A minibinder on a sigma-70 region 4 domain, followed substitution by substitution

The surface covered by this binder is mostly nonpolar. Two tryptophans dominate it, with leucine and proline side chains close by, and a few polar and charged residues, among them glutamine, tyrosine and aspartate, complete the patch. It belongs to a bacterial RNA polymerase sigma-70 region 4 domain-containing protein, a member of a family whose region 4 typically helps the polymerase recognize promoter DNA. The binder is a 68-residue minibinder. Every structure and every statement about binding here comes from computation; none of it was measured at the bench.

Target sequence: MNESKLEIQFKLHPSPGINRSGEQPLAETASARGQLPRVTQVLALAIHFQEALSRGEAQDYADLARIGGVSRERISQIMKLLWLAPSIQQEVLYLPPTPGGKYPISELSVRRIAKLLPWDVQREEWTRLKEQVSVA
Starting binder sequence: SWLELFEKFAKDPLSPTEISSIQFIFKQFGFEKKLENKEYYKKLKRYVRQFVDDDEVVDMIIEAFINQ

Predicted complex (target, then binder):
Amino acid sequence: MNESKLEIQFKLHPSPGINRSGEQPLAETASARGQLPRVTQVLALAIHFQEALSRGEAQDYADLARIGGVSRERISQIMKLLWLAPSIQQEVLYLPPTPGGKYPISELSVRRIAKLLPWDVQREEWTRLKEQVSVA
Amino acid sequence: SWLELFEKFAKDPLSPTEISSIQFIFKQFGFEKKLENKEYYKKLKRYVRQFVDDDEVVDMIIEAFINQ
Repeated sequence: MNESKLEIQFKLHPSPGINRSGEQPLAETASARGQLPRVTQVLALAIHFQEALSRGEAQDYADLARIGGVSRERISQIMKLLWLAPSIQQEVLYLPPTPGGKYPISELSVRRIAKLLPWDVQREEWTRLKEQVSVA
Repeated sequence: SWLELFEKFAKDPLSPTEISSIQFIFKQFGFEKKLENKEYYKKLKRYVRQFVDDDEVVDMIIEAFINQ
């Protein structure tokens, strides 16, 4: 299987429950409702990369960087999102589409939460961040 | 195994997704002999303390992981 083809398929056709609508292009569906937030797309990509490592389709982060056409540093940033507690990952994955994929919660802010290692600390910060966005 | 000890002494049952995430986190600490560094050991210990209340058991779990 071509690694570039697999990555493109995941970006265009997320898990079957999210955007699989027969032959209609995802882009047309996304235009009608907006696009998934950037942080959601990056987390989905991180999950995809972890699956590739688990299946032996990539050997390490350097290999993922070569396959994905990005720097090893970018792979490290992407994969950092997997340090999030499962509950936070689920909330991020299920964020609704927005116009242009813009969302008040940035990938950077979520990556900073992932660096807090203990999940209870992450959940406290995640709640605080969501409250700030809701009030504003 | 370290995971069997972890599951046995966790104060609440762990879901399959939590187990997968815990395994991912532990794997990250297994690279480059990170757990020989006291600061990384303390970080992992604080992480495990969320799930396991007994400090001696936390050390047992981490040592089992190191020696696997």

In the starting model, helix 2 of the binder supplied most of the contacts. Binder F24 lay against target Q50, L82 and W83, while binder I25 and F29 both touched target W83 and L117. Binder Q28 also rested on W83, binder S21 met P86 and W119, and binder E18 met W119. Helix 3 added binder Y47 against target L117 and W119, binder F51 against W119, and binder Q50, which touched P118 and W119 and hydrogen-bonded through its side chain to the backbone of W119 and D120. This design was the first template.

The first mutant carried F29I, in helix 2, where the phenylalanine had been in contact with target W83 and L117. With F29I swapped in, the binder was predicted to end up weaker than the template, which was kept. The isoleucine still touched W83 but no longer reached L117, and new contacts from binder T17 to P86 and from binder I25 to W119 did not make up the difference. A likely reason is that isoleucine is smaller than phenylalanine and lacks its flat aromatic ring.

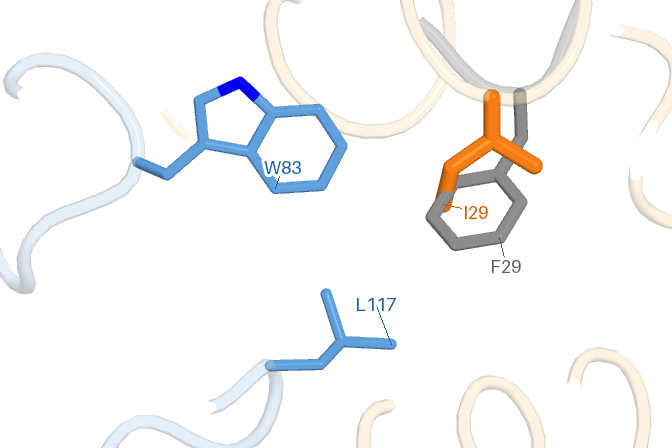
Close-up of F29I with target residues W83 and L117; the old side chain is gray, the new one orange and the target blue. Here and below, any dashes link polar atoms that lie close in one sampled model; the discussion ignores those that don't recur across predictions.

The next mutant combined E18Y and F24Y, both in helix 2. E18 had touched target W119, and F24 had sat against Q50, L82 and W83. Predicted affinity fell far below that of the template, which stayed in place. The model no longer placed the binder with confidence, so there are no new contacts to interpret. One plausible factor is the polar hydroxyl that F24Y brings to a largely nonpolar site, but E18Y changed at the same time and the two effects cannot be separated.

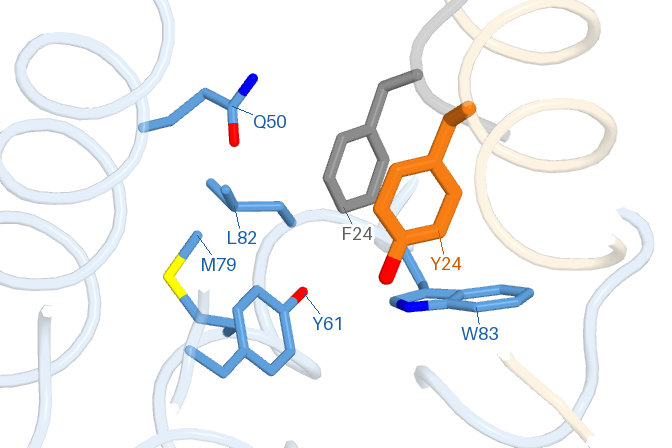
Close-up of F24Y, laid onto the earlier design's pose, with target residues Q50, Y61, M79, L82 and W83.

I22R came next, also in helix 2. In the template, I22 only grazed target W119. Against this target, I22R made for a far worse binder by prediction, and the template was retained. No trustworthy placement came out of the model. The likely problem is the exchange of a nonpolar side chain for a long, positively charged one beside a tryptophan, which suggests that even a position with a marginal contact can be sensitive.

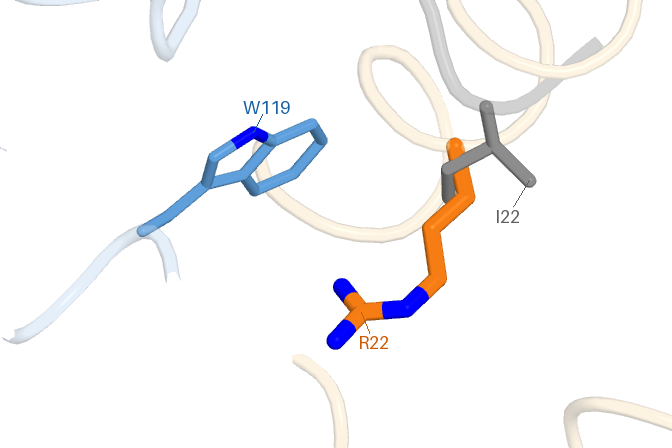
Close-up of I22R with target residue W119.

The following mutant paired I25V in helix 2 with Y47R in helix 3. I25 had touched target W83 and L117, and Y47 had touched L117 and W119, so both substitutions fell around the same leucine. In the predictions the pair performed far worse than the template, which was not replaced. The interface could not be modelled reliably. I25V only trims a nonpolar side chain, whereas Y47R replaces an aromatic ring with a positive charge, so the arginine looks the more disruptive of the two, though nothing here isolates it.

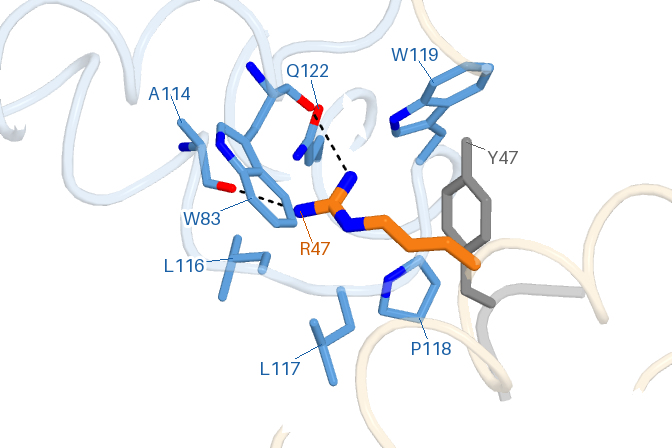
Close-up of Y47R with target residues W83, A114, L116, L117, P118, W119 and Q122.

S21D and F29L were then tried together in helix 2. S21 is a small residue that had been in contact with target P86 and W119, and F29 had its contacts with W83 and L117. Applied to this binder, the pair was predicted to be strongly detrimental to binding, and the template carried on unchanged. Again the complex was not resolved with confidence. S21D puts a negative charge where a small neutral residue had faced a proline and a tryptophan, and F29L removes an aromatic ring; either could plausibly hurt, and their shares are unknown.

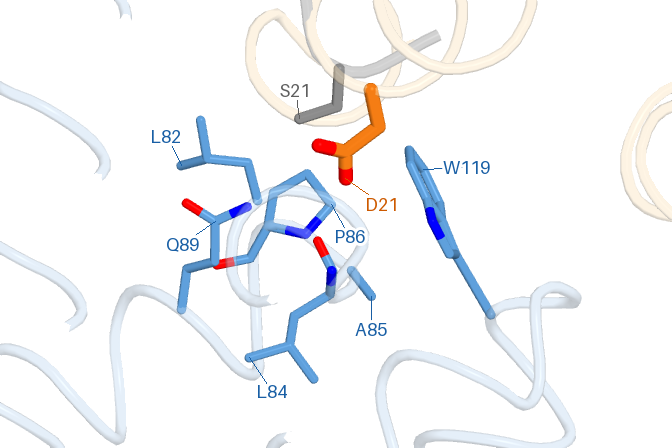
Close-up of S21D, laid onto the earlier design's pose, with target residues L82, L84, A85, P86, Q89 and W119.

F24L was tested alone. F24 had one of the broadest sets of contacts in the interface, touching target Q50, L82 and W83. With leucine swapped in, the binder was predicted to be far weaker than the template, which stayed. No dependable pose was found. Leucine is also nonpolar, so hydrophobicity by itself seems not to be enough here; the aromatic ring of phenylalanine, or its size, probably matters.

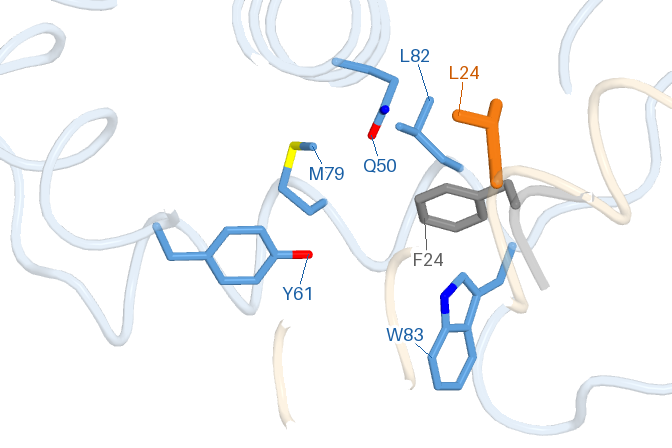
Close-up of F24L with target residues Q50, Y61, M79, L82 and W83.

The mutant after that held T17F and E18F, neighbors in helix 2. T17 had made only a fleeting contact with target P86, and E18 had lain against W119. Predicted affinity dropped far below the template's, and the template was kept. The binder's placement was once more uncertain. Two bulky rings side by side may simply be too much for this part of the interface, but the contacts cannot confirm that, or say which ring did more harm.

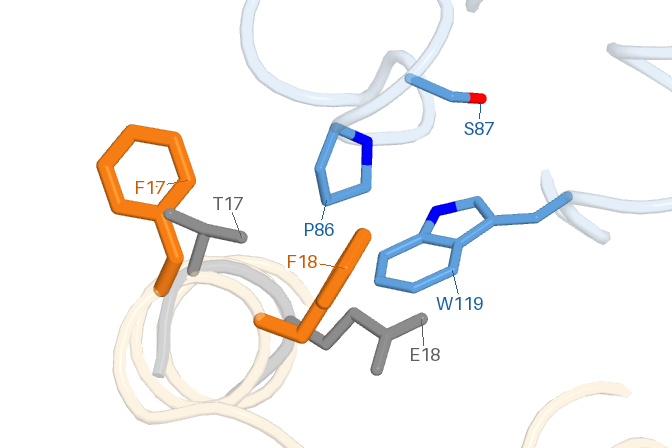
Close-up of T17F and E18F, laid onto the earlier design's pose, with target residues P86, S87 and W119.

T17A and R46E were introduced together. T17, in helix 2, grazed target P86; R46, in helix 3, grazed P118 and V121. Against the target, this pair made for a better binder in the predictions, and the double mutant became the new template. A17 now made a firm contact with P86, while E46 had no steady contact with the target. The small, nonpolar alanine suits a proline, which may explain part of the gain, but R46E came along with it and the improvement cannot be assigned to either substitution.

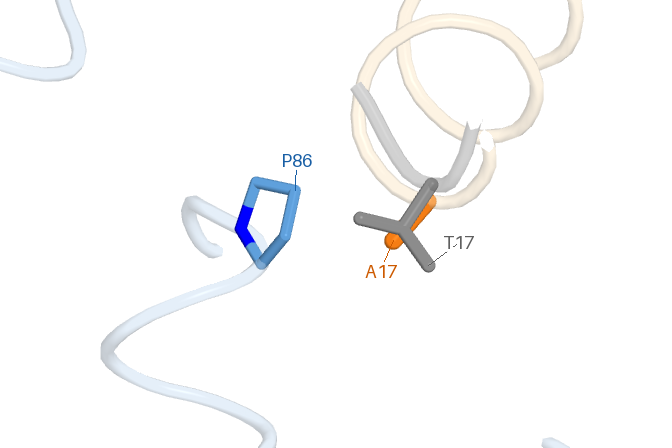
Close-up of T17A with target residue P86.

On this new template, S20K was tried in helix 2. S20 had no steady contact with the target. The mutant was predicted to perform on par with the template, which was left as it was. K20 made no steady contact either, which fits a side chain that takes little part in the interface.

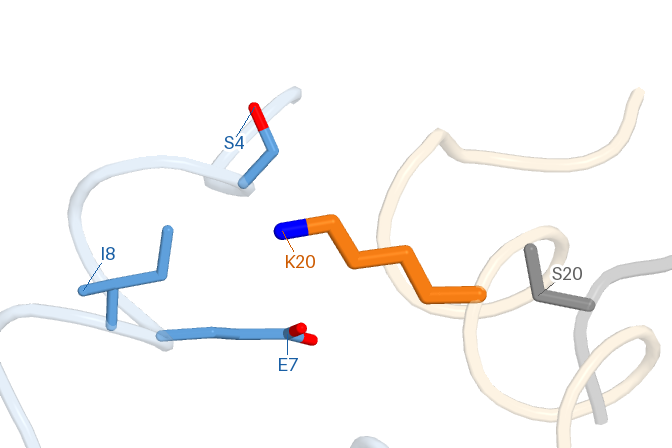
Close-up of S20K with target residues S4, E7 and I8.

F29I was then placed on the improved template, where F29 again touched target W83 and L117. The substitution was predicted to be strongly detrimental to binding, so the template stood. As before, the isoleucine kept W83 and lost L117. Binder F24 also lost its contact with W83, while binder E18 gained P86 and binder Q28 gained a hydrogen bond to Y61. Those gains evidently did not compensate, and the smaller, non-aromatic side chain is again the likely cause.

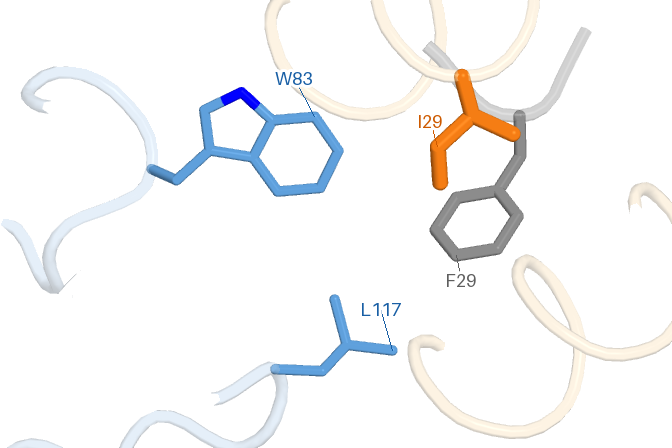
Close-up of F29I on the improved template, with target residues W83 and L117.

L3I moved to helix 1, where L3 had no steady contact with the target. With it swapped in, the binder was expected to bind just like the template, which was carried forward unaltered. I3 had no steady contact either, and exchanging one nonpolar residue for another of the same size away from the target gives little reason to expect a change.

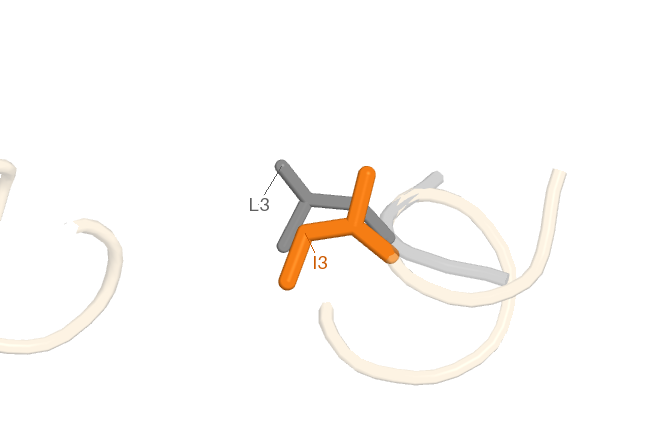
Close-up of L3I, with no target residue close enough to be drawn.

The next mutant joined S21T in helix 2 to F51S in helix 3. S21 had touched target P86 and W119, and F51 had rested on W119. Predicted affinity decreased relative to the template, which was kept. T21 held on to both of its contacts, but S51 had none that were steady; binder E18 picked up P86 and binder I22 picked up W119. Losing a large aromatic side chain from W119 is the likelier source of the decline, although S21T was never tested apart from it.

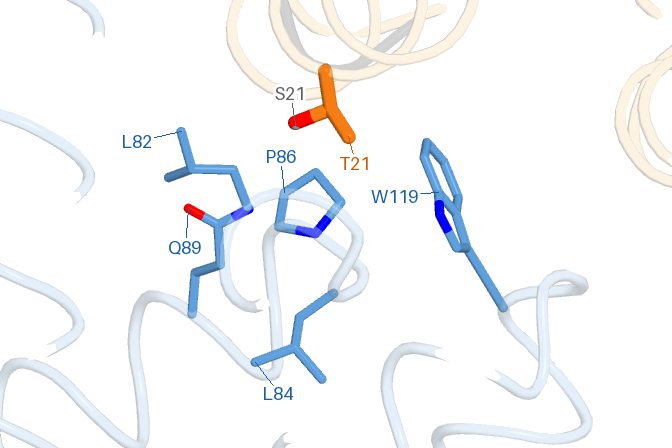
Close-up of S21T with target residues L82, L84, P86, Q89 and W119.

Y47F, in helix 3, was a single substitution at a residue touching target L117 and W119. Against the target it made for a better binder in the predictions, and it was built into the template. F47 touched the same two residues as the tyrosine had. All that was removed is a hydroxyl group, so the likely benefit is a less polar side chain against a leucine and a tryptophan.

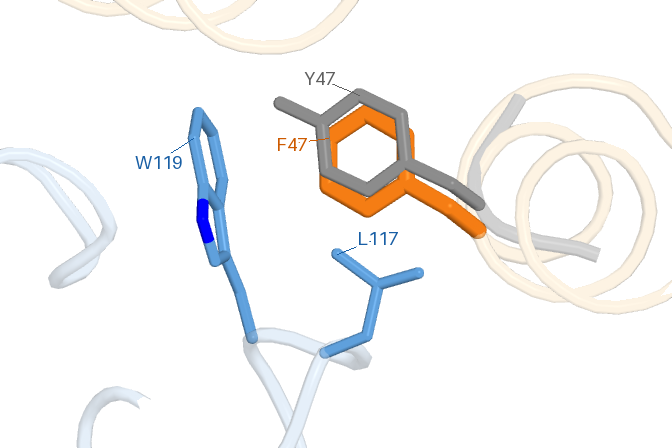
Close-up of Y47F with target residues L117 and W119.

D12E and S20K followed as a pair on the updated template. D12 sits in a loop and S20 in helix 2, and neither had a steady contact with the target. The mutant was predicted to perform on par with the template, which remained. E12 stayed clear of the target, and K20 came just close enough to graze E51. Opposite charges can attract, but so slight a contact apparently added nothing noticeable.

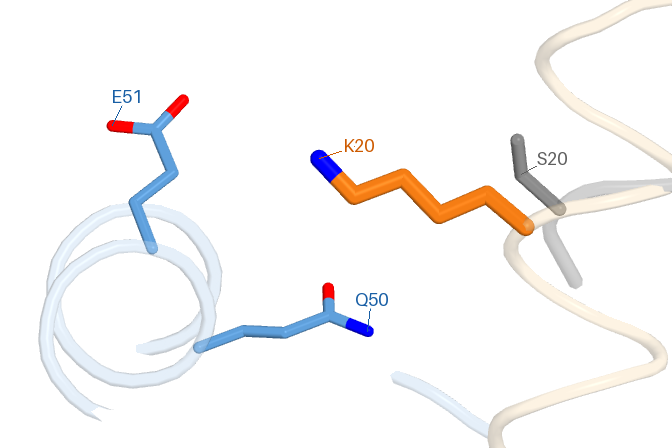
Close-up of S20K from the pair with D12E, with target residues Q50 and E51.

S20K was then combined with F29I. S20 still had no steady contact, and F29 still touched target W83 and L117. Together the substitutions were predicted to be detrimental to binding, and the template was retained. K20 grazed Q50, binder Q28 gained a hydrogen bond to Y61, and I29 kept W83 but not L117. The lost aromatic ring is again the probable cause, since S20K had been neutral by itself on the previous template.

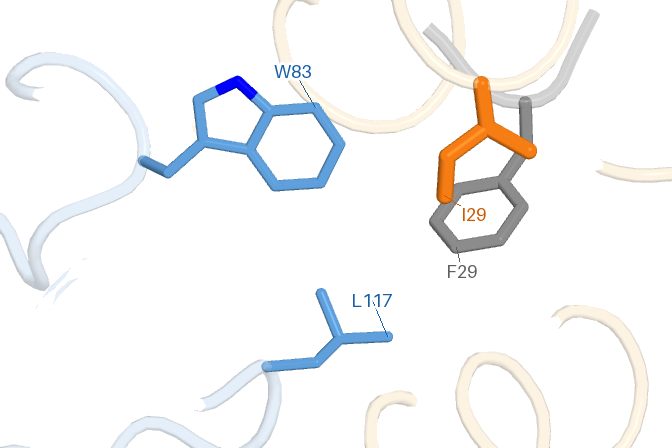
Close-up of F29I from the pair with S20K, with target residues W83 and L117.

E18N and F47L formed the last mutant. E18 had touched target W119, and F47 had touched L117 and W119. With both swapped in, the binder was predicted to be far weaker than the template, which was not replaced. No confident interface emerged. F47L keeps a nonpolar side chain but gives up the aromatic ring, a plausible weakness beside a tryptophan, yet E18N may have contributed as well.

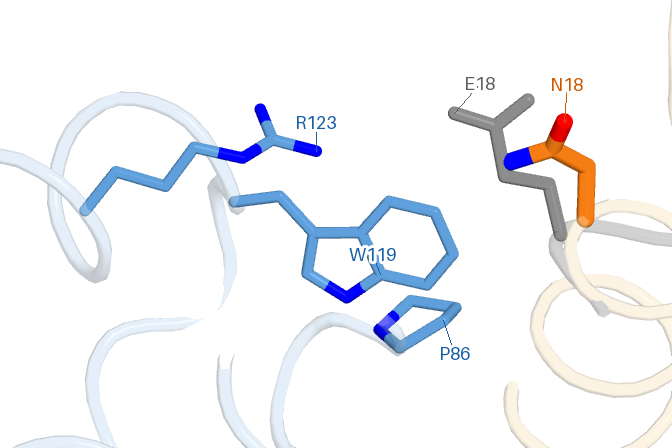
Close-up of E18N, laid onto the earlier design's pose, with target residues P86, W119 and R123.

The best design overall was therefore the template carrying T17A, R46E and Y47F, predicted to bind far better than the starting design.

Final binder sequence: SWLELFEKFAKDPLSPAEISSIQFIFKQFGFEKKLENKEYYKKLKEFVRQFVDDDEVVDMIIEAFINQ

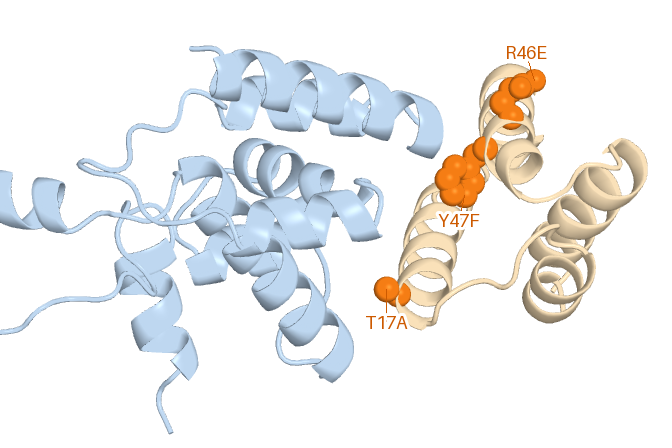
The whole final complex, with the target in pale blue, the binder in pale orange, and the side chains that differ from the start as orange spheres.

For this target, the predictions favor a binder that sets aromatic side chains against the W83, L117 and W119 surface. Position 24 wants phenylalanine: leucine alone was far worse, and tyrosine failed in company with E18Y. Position 29 also wants phenylalanine, since isoleucine lost L117 and ranked lower every time. Position 47 favors phenylalanine over tyrosine, while arginine and leucine there appeared only in pairs that did much worse. F51 probably helps through W119, though its one replacement came alongside S21T.

Around these rings, position 22 should stay free of positive charge. Position 17 seems to suit a small residue facing P86, with the caveat that alanine arrived together with R46E. Keeping E18 is the cautious choice, because every mutant that changed it fared far worse, always with a second substitution present. At position 21, a small neutral residue looks safer than aspartate, again on paired evidence. I25 and Q50 hold useful contacts in the final model, but I25 was changed only once, in a pair, and Q50 never was. Positions 3, 12 and 20 lie outside the main contacts and tolerated the conservative or charged changes tried there, so they offer freedom but little predicted gain. The things to avoid are charge against the nonpolar surface and the loss of aromatic rings that meet the tryptophans.